# Reshaping a minibinder for a MarR family regulator

The target was a MarR family DNA-binding transcriptional regulator from Chloroflexota, possibly a single domain of it.

Target sequence: MMTEQVSRSAQVTVIDQFVREIAWNGQKQAAHMLNDPDIDLTLPQMMTLSAIANCGTCRMSTLAGTTHQSAGTLTGIVDRLIEDGLVERTRNEGDRRVVEVMLTQDGQRRLSNALMACQEHTRGRLAHFNDDDLSMFTHLLQRYLYSIQNGNGNGTVTSDDLVQAVEA

Starting binder: SIPLEEAVFALRNGSRQAMLNFRLVKKELERDPTEETRAKYEKIRKQAIEVGEYLFAQAFEEARKAGNERVIKALEKKRERYFGELA

Predicted complex (target, then binder):
Amino acid sequence: MMTEQVSRSAQVTVIDQFVREIAWNGQKQAAHMLNDPDIDLTLPQMMTLSAIANCGTCRMSTLAGTTHQSAGTLTGIVDRLIEDGLVERTRNEGDRRVVEVMLTQDGQRRLSNALMACQEHTRGRLAHFNDDDLSMFTHLLQRYLYSIQNGNGNGTVTSDDLVQAVEA
Amino acid sequence: SIPLEEAVFALRNGSRQAMLNFRLVKKELERDPTEETRAKYEKIRKQAIEVGEYLFAQAFEEARKAGNERVIKALEKKRERYFGELA
């Protein structure tokens, strides 16, 4: 049955259902994993720590744009992270009135542990894949992710576009 | 096999994430050198090397198939910077 030709419309419907279930279950499993006492982060907290790590020392406005969070929600998350000793406030050396945030040493440790745990969880989910299945899955995921992030029907990709993407 | 643009996109995103992970553990080691932080550094450094080897090989293969010398040249420069930082 699965080896027989299936209509494109039916396959697209099934793929849509699987993608939604993967996203939902992946989010739930990440939240559960982050409750580990050695990590002890919420998913929004992990995302916020990651965004701060990416920019080093961040203004709150930069952070809000990166995390797609409202300023009020983000302030609450950051205040809690400061209370827990994972984030600290600092003054911009060029303008001492500007307050920025950065990871503490403990925040860096906690984030790196969380990232390593996420990878181990993914390794577990793939443990029964043979090398051919893993290779095929990798290639198909790359193609699908490209479609999500670059849209369909955007026209011709030039050599200039490709060079810019490599350099970015 | 995937189209060149998809391989370049995968390279950009994957190498960027691997380098961020590496810089995170490198900073952790520099600030607090212990057996634990050194072990974490070496593990993540090895992973960044493996990710780079996979993604650069894929992108080079597709660029060569396409005969796109400008992309090949860009990949060579990016590869040198990427692995140079992990050295």

Nothing here was measured: every structure and outcome came from computational prediction.

## 1. Arg16Lys + Asn68His + Arg70Asn

These substitutions were predicted to impair binding, so the starting binder remained the current lead. The binder's loop residue Asn68 had hydrogen-bonded to target Ser159, and Arg70, in helix 3, had formed a salt bridge with target Asp160. Neither replacement kept its bond, while position 16 in helix 1 stayed peripheral. The individual costs could not be separated.

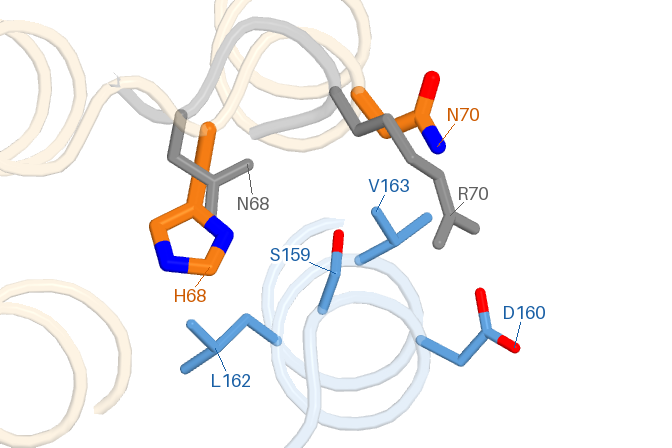
Arg70Asn and Asn68His near target Ser159 and Asp160, with old side chains in gray, new ones in orange and target residues in blue. Each close-up shows one of several predicted models, with close polar atoms joined by dashes; only those that persist from model to model count as bonds in the text.

## 2. Ile2Arg + Glu28Lys

This helix 1 pair was predicted to be neutral and was not kept. Arg2 left isoleucine's site against target His139 and Arg143 to lie along Tyr146 and hydrogen-bond to Ser147. Lys28 lost glutamate's contacts with target Arg109 and Ser112, so gains and losses may have cancelled.

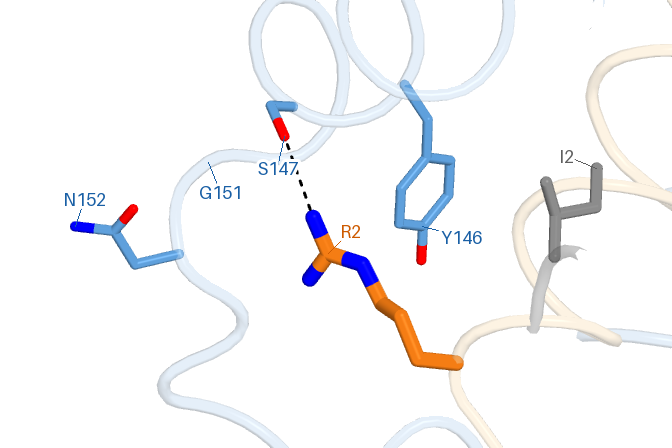
Ile2Arg beside target Tyr146 and Ser147, with the old binder overlaid on the new pose.

## 3. Phe9Tyr + Glu28Asp

The prediction for these two was neutral, leaving the current lead in place. Tyr9, in helix 1, preserved phenylalanine's contacts with target Tyr146 and Asn150 and added Ala165. The shorter Asp28 traded a hydrogen bond to target Ser112 for a salt bridge with Arg109.

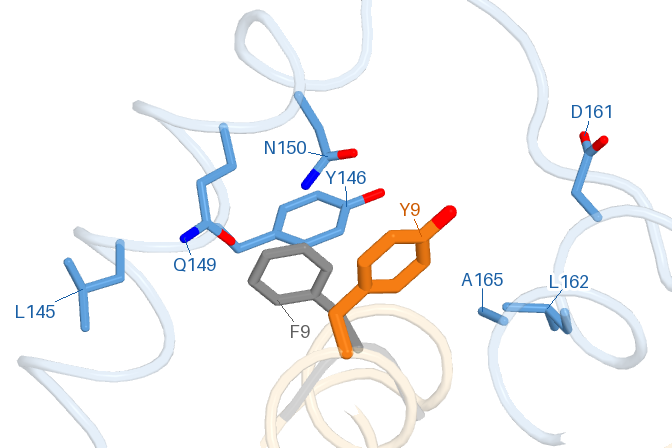
Phe9Tyr among target Tyr146, Asn150 and Ala165.

## 4. Leu24Met + Ala74Gly

Together these were predicted to be harmful and were discarded. In helix 1, Met24 kept leucine's contact with target Leu111 but exchanged Gln108 for Ser112 and Leu115. In helix 3, Ala74 had nestled against target Val163 and Val166, whereas glycine only grazed Val166. Losing that methyl group may have weakened both the packing and the helix.

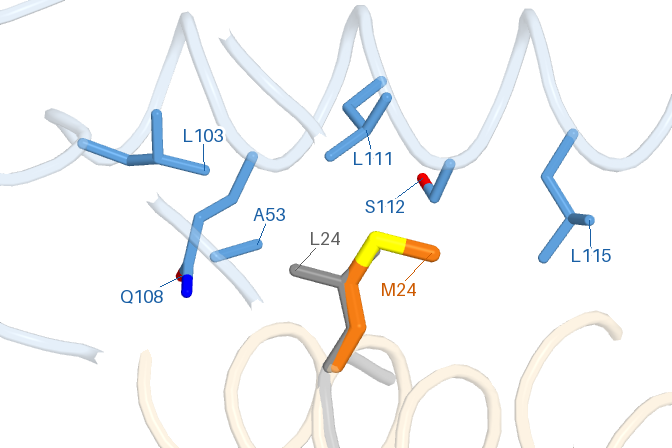
Leu24Met near target Gln108, Leu111, Ser112 and Leu115.

## 5. Phe9Leu + Arg16Gln

These changes were predicted to be harmless but brought no gain and were dropped. Leu9 still leaned on target Tyr146, with Gln149 replacing Asn150 as a neighbor, suggesting that an aromatic ring was not essential. Gln16 made no lasting target contact, but arginine had offered little.

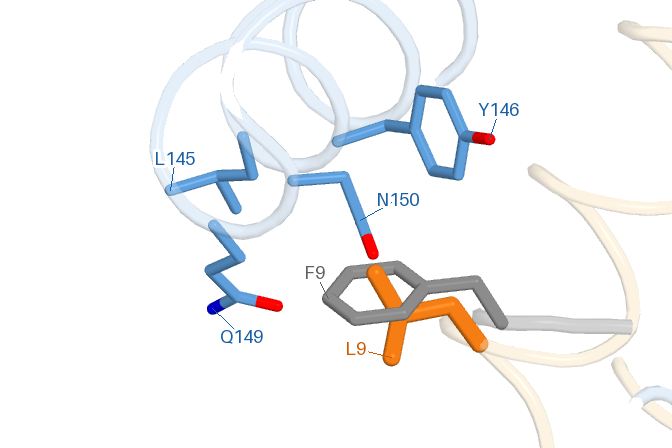
Leu9 in place of Phe9, beside target Tyr146, Gln149 and Asn150.

## 6. Leu20Phe + Lys78Glu

The modelled effect was neutral, and the current lead stood. In helix 1, the larger Phe20 extended leucine's contact with target Asn54 to Ser50 and Ala53. In helix 3, Glu78 stayed against target Val166 but lost lysine's hydrogen bonds to the backbone of Val166 and Ala168, since a carboxylate cannot donate to carbonyls.

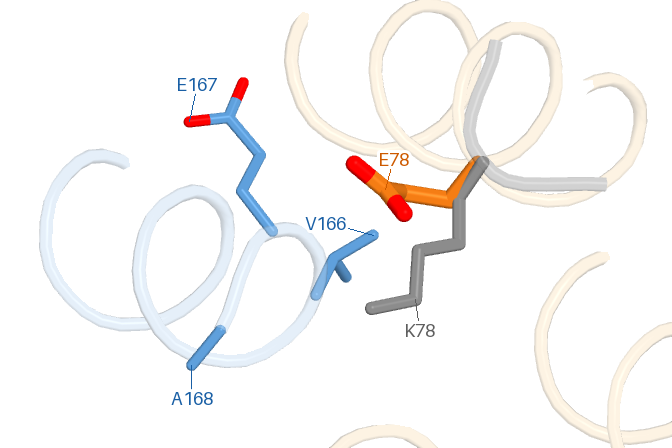
Lys78Glu next to target Val166, Glu167 and Ala168.

## 7. Glu6Asn + Asp32Thr + Lys43Gln

This trio was predicted to be harmless, without earning a place. Asn6, in helix 1, still touched target Arg143 and Tyr146, and the loss of glutamate's salt bridge to Arg143 was apparently tolerated. Loop position 32 had no steady target contact either way, and Gln43, in helix 2, loosened lysine's contact with target Met116.

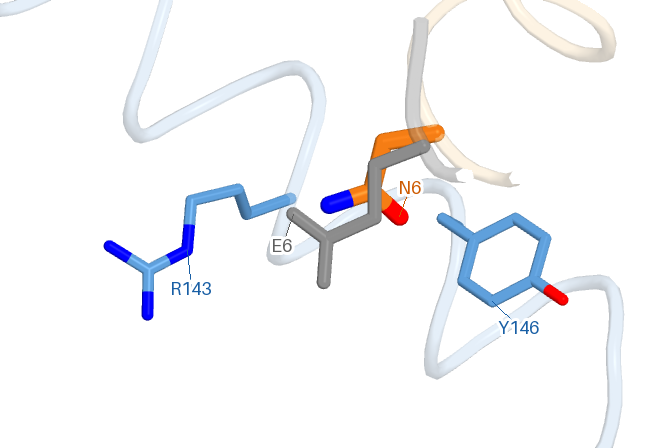
Glu6Asn facing target Arg143 and Tyr146.

## 8. Gln47Arg + Arg70Asp

Binding was predicted to be essentially unchanged, and neither substitution was retained. In helix 2, Arg47 kept glutamine's hydrogen bond to target Gln119 and gained a salt bridge with Glu120, though it approached the positively charged Arg123. Asp70 forfeited the bridge to target Asp160. That bridge was either dispensable or compensated, so its loss need not explain design 1.

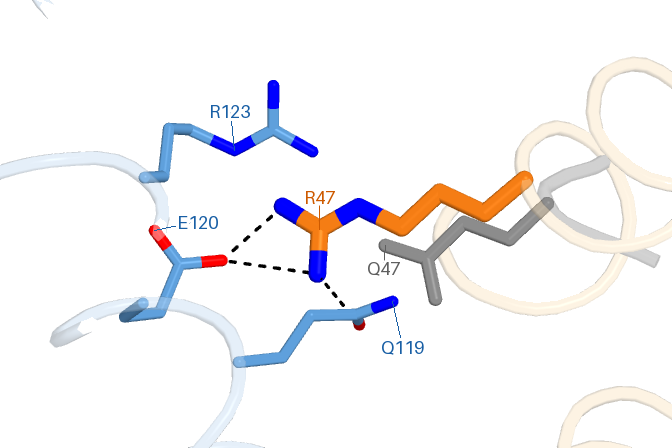
Gln47Arg with target Gln119, Glu120 and Arg123.

## 9. Leu24Phe + Leu75Asn

This combination was predicted to be deleterious and was set aside. Phe24 touched target Gln108 and Ser112 but lost leucine's hydrophobic partner, Leu111. In helix 3, polar Asn75 only brushed target Val166, where leucine had rested. Either loss of nonpolar contact could have contributed.

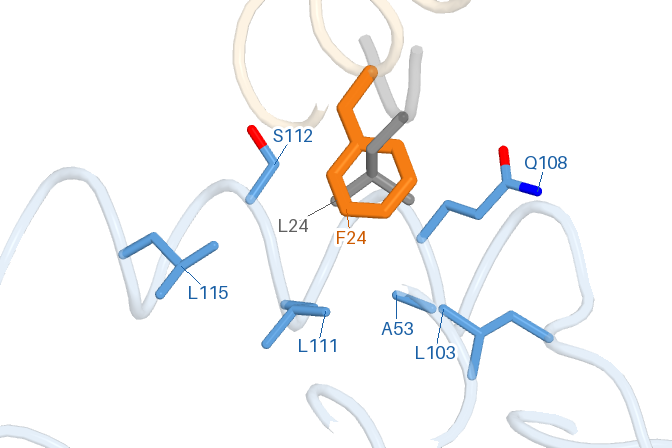
Leu24Phe near target Gln108, Leu111 and Ser112.

## 10. Leu20Ile + Lys40Glu + Lys43Arg

Predicted to impair binding, this set was also dropped. Ile20 touched target Asn54 as leucine had, so the clearer changes lay in helix 2. Glu40 stayed against target Met116 but lost lysine's hydrogen bonds to Ser112 and Asn113. Arg43 left target Met116 and sat near Arg123, where repulsion may have added to the cost.

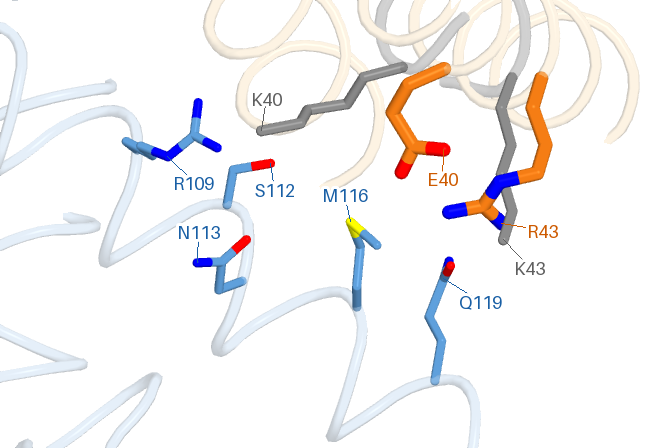
Lys40Glu and Lys43Arg near target Ser112, Asn113 and Met116.

## 11. Ile2Arg + Leu20Met + Glu28Met

These three were predicted to improve binding, and the design became the current lead. Arg2 again met target Tyr146 and Ser147. Met20 reached beyond target Asn54 to Ala53 and Leu115, while Met28 gave up glutamate's hydrogen bond and lay across target Gln108, Arg109 and Ser112.

Ile2Arg had also appeared in the neutral design 2, which points toward the methionines without isolating either. Their flexible, nonpolar chains plausibly suited this mixed surface.

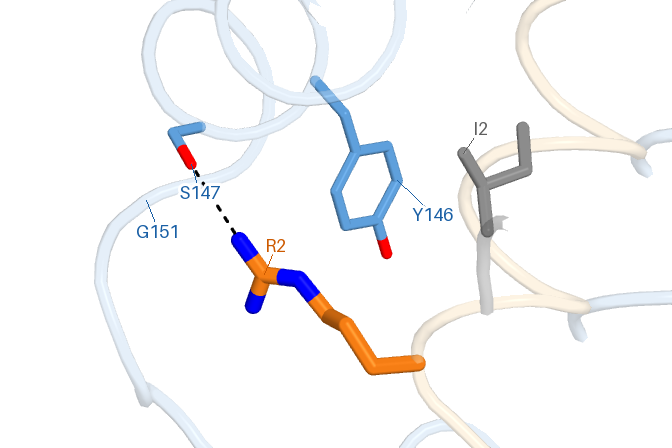
Ile2Arg near target Tyr146, Ser147 and Gly151, with the old binder superimposed on the new pose.

## 12. Glu5Leu + Arg16Val

Against the new lead, this helix 1 pair was predicted to be harmful and was not adopted. Leu5 kept contacts with target Tyr146 and Val157 and added Leu162, but could not reproduce glutamate's hydrogen bond to Tyr146. Val16 remained marginal. The missing bond, or valine's poor helix propensity, may have been responsible.

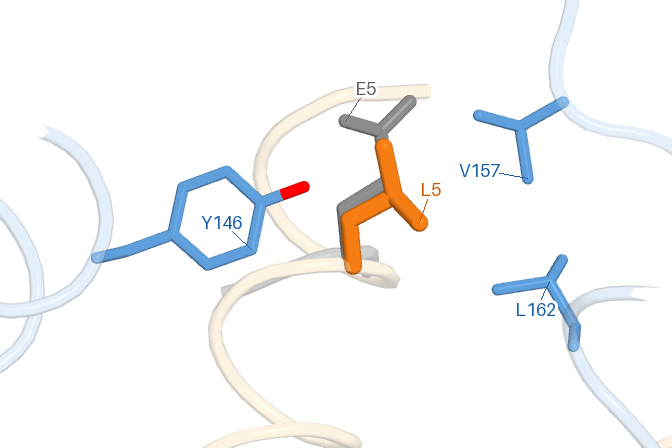
Glu5Leu among target Tyr146, Val157 and Leu162.

## 13. Glu5Val + Leu24Tyr

These were predicted to be strongly deleterious, and the current lead held. Val5, like Leu5, gained target Leu162 but lost the hydrogen bond to Tyr146. Tyr24 exchanged target Leu111 for Arg109. Nearby, the binder's Met20 lost target Asn54, and its Lys27 and Met28 lost Gln108, suggesting that the bulky ring disturbed its neighbors.

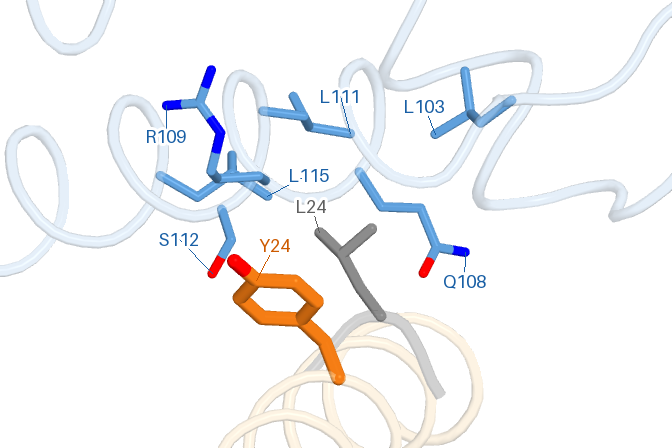
Leu24Tyr near target Gln108, Arg109, Leu111 and Ser112.

## 14. Phe9Tyr + Asn21Phe

This pair was predicted to be beneficial and was carried forward as the current lead. In helix 1, Asn21 had only skimmed target Leu115, whereas phenylalanine covered Ser112, Leu115 and Met116. Tyr9 kept target Tyr146 and traded Leu145 and Gln149 for Ala165.

With Phe9Tyr also present in the neutral design 3, covering the hydrophobic patch with Phe21 seemed the likelier cause, though it was never tested alone.

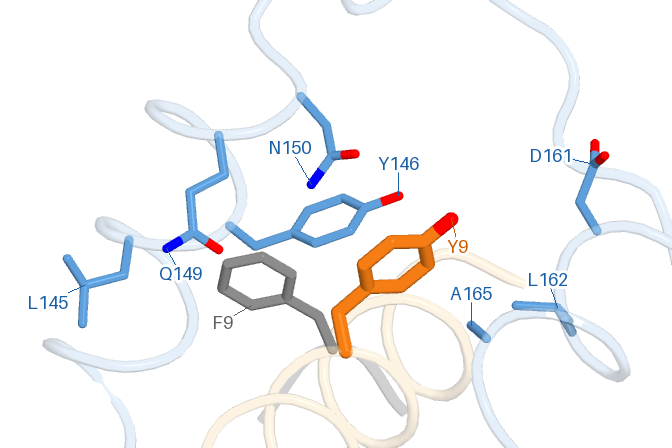
Phe9Tyr beside target Leu145, Tyr146, Gln149 and Ala165.

## 15. Glu6Arg + Lys27Tyr + Leu55Phe

The predicted effect was harmful, so these were left out. Arg6 replaced the salt bridge to target Arg143 with a like-charge pairing, and the binder's Arg2 lost target Tyr146 and Ser147. Since uncharged Asn6 had been tolerated, repulsion was a plausible cause. Tyr27, in helix 1, weakened lysine's contact with target Gln108, while position 55, in helix 2, remained at the fringe of target Gln142.

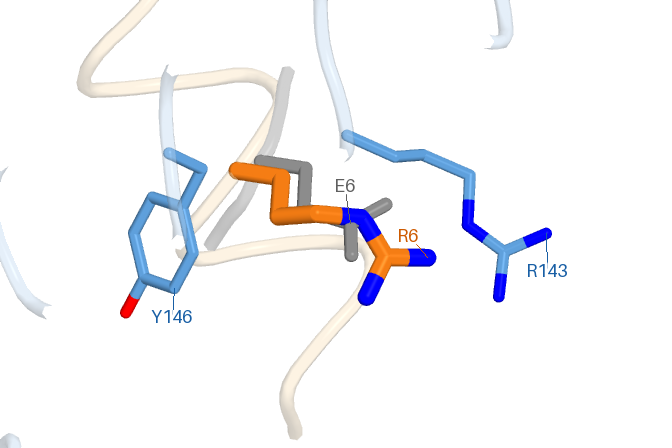
Glu6Arg opposite target Arg143 and Tyr146.

## What the predictions favor

Design 14 was the best overall, carrying Ile2Arg + Phe9Tyr + Leu20Met + Asn21Phe + Glu28Met. It was predicted to bind far better than the starting binder, with a confidently modelled interface.

Final binder: SRPLEEAVYALRNGSRQAMMFFRLVKKMLERDPTEETRAKYEKIRKQAIEVGEYLFAQAFEEARKAGNERVIKALEKKRERYFGELA

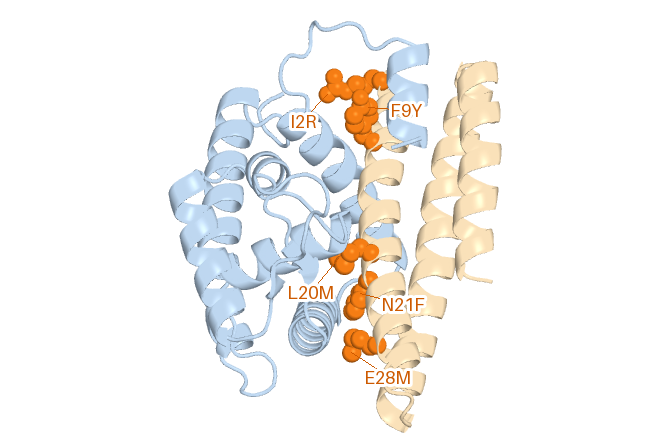
The final complex, with the target in pale blue, the binder in pale orange and the substituted side chains as orange spheres.

Every substitution was tested alongside others, so individual preferences remain inferences.

Helix 1 carried much of the interface. The predictions favor nonpolar side chains at binder positions 20, 21 and 28 (methionine, phenylalanine and methionine) over the target surface from Ala53 and Asn54 to Gln108 through Met116. Among them, they favor keeping Leu24 against target Leu111: every design replacing it fared worse.

Around target Tyr146, they favor the binder's hydrogen-bonding Glu5 and a ring or leucine at position 9, with Arg2 reaching target Ser147. Position 6 suited an acidic or uncharged residue opposite target Arg143.

In helix 2, they favor Lys40 donating hydrogen bonds to target Ser112 and Asn113. In helix 3, they favor nonpolar Ala74 and Leu75 against target Val166.

The changes to avoid are aromatic bulk at binder position 24, hydrophobic replacements for Glu5, positive charge at 6, negative charge at 40, and glycine at 74 or asparagine at 75.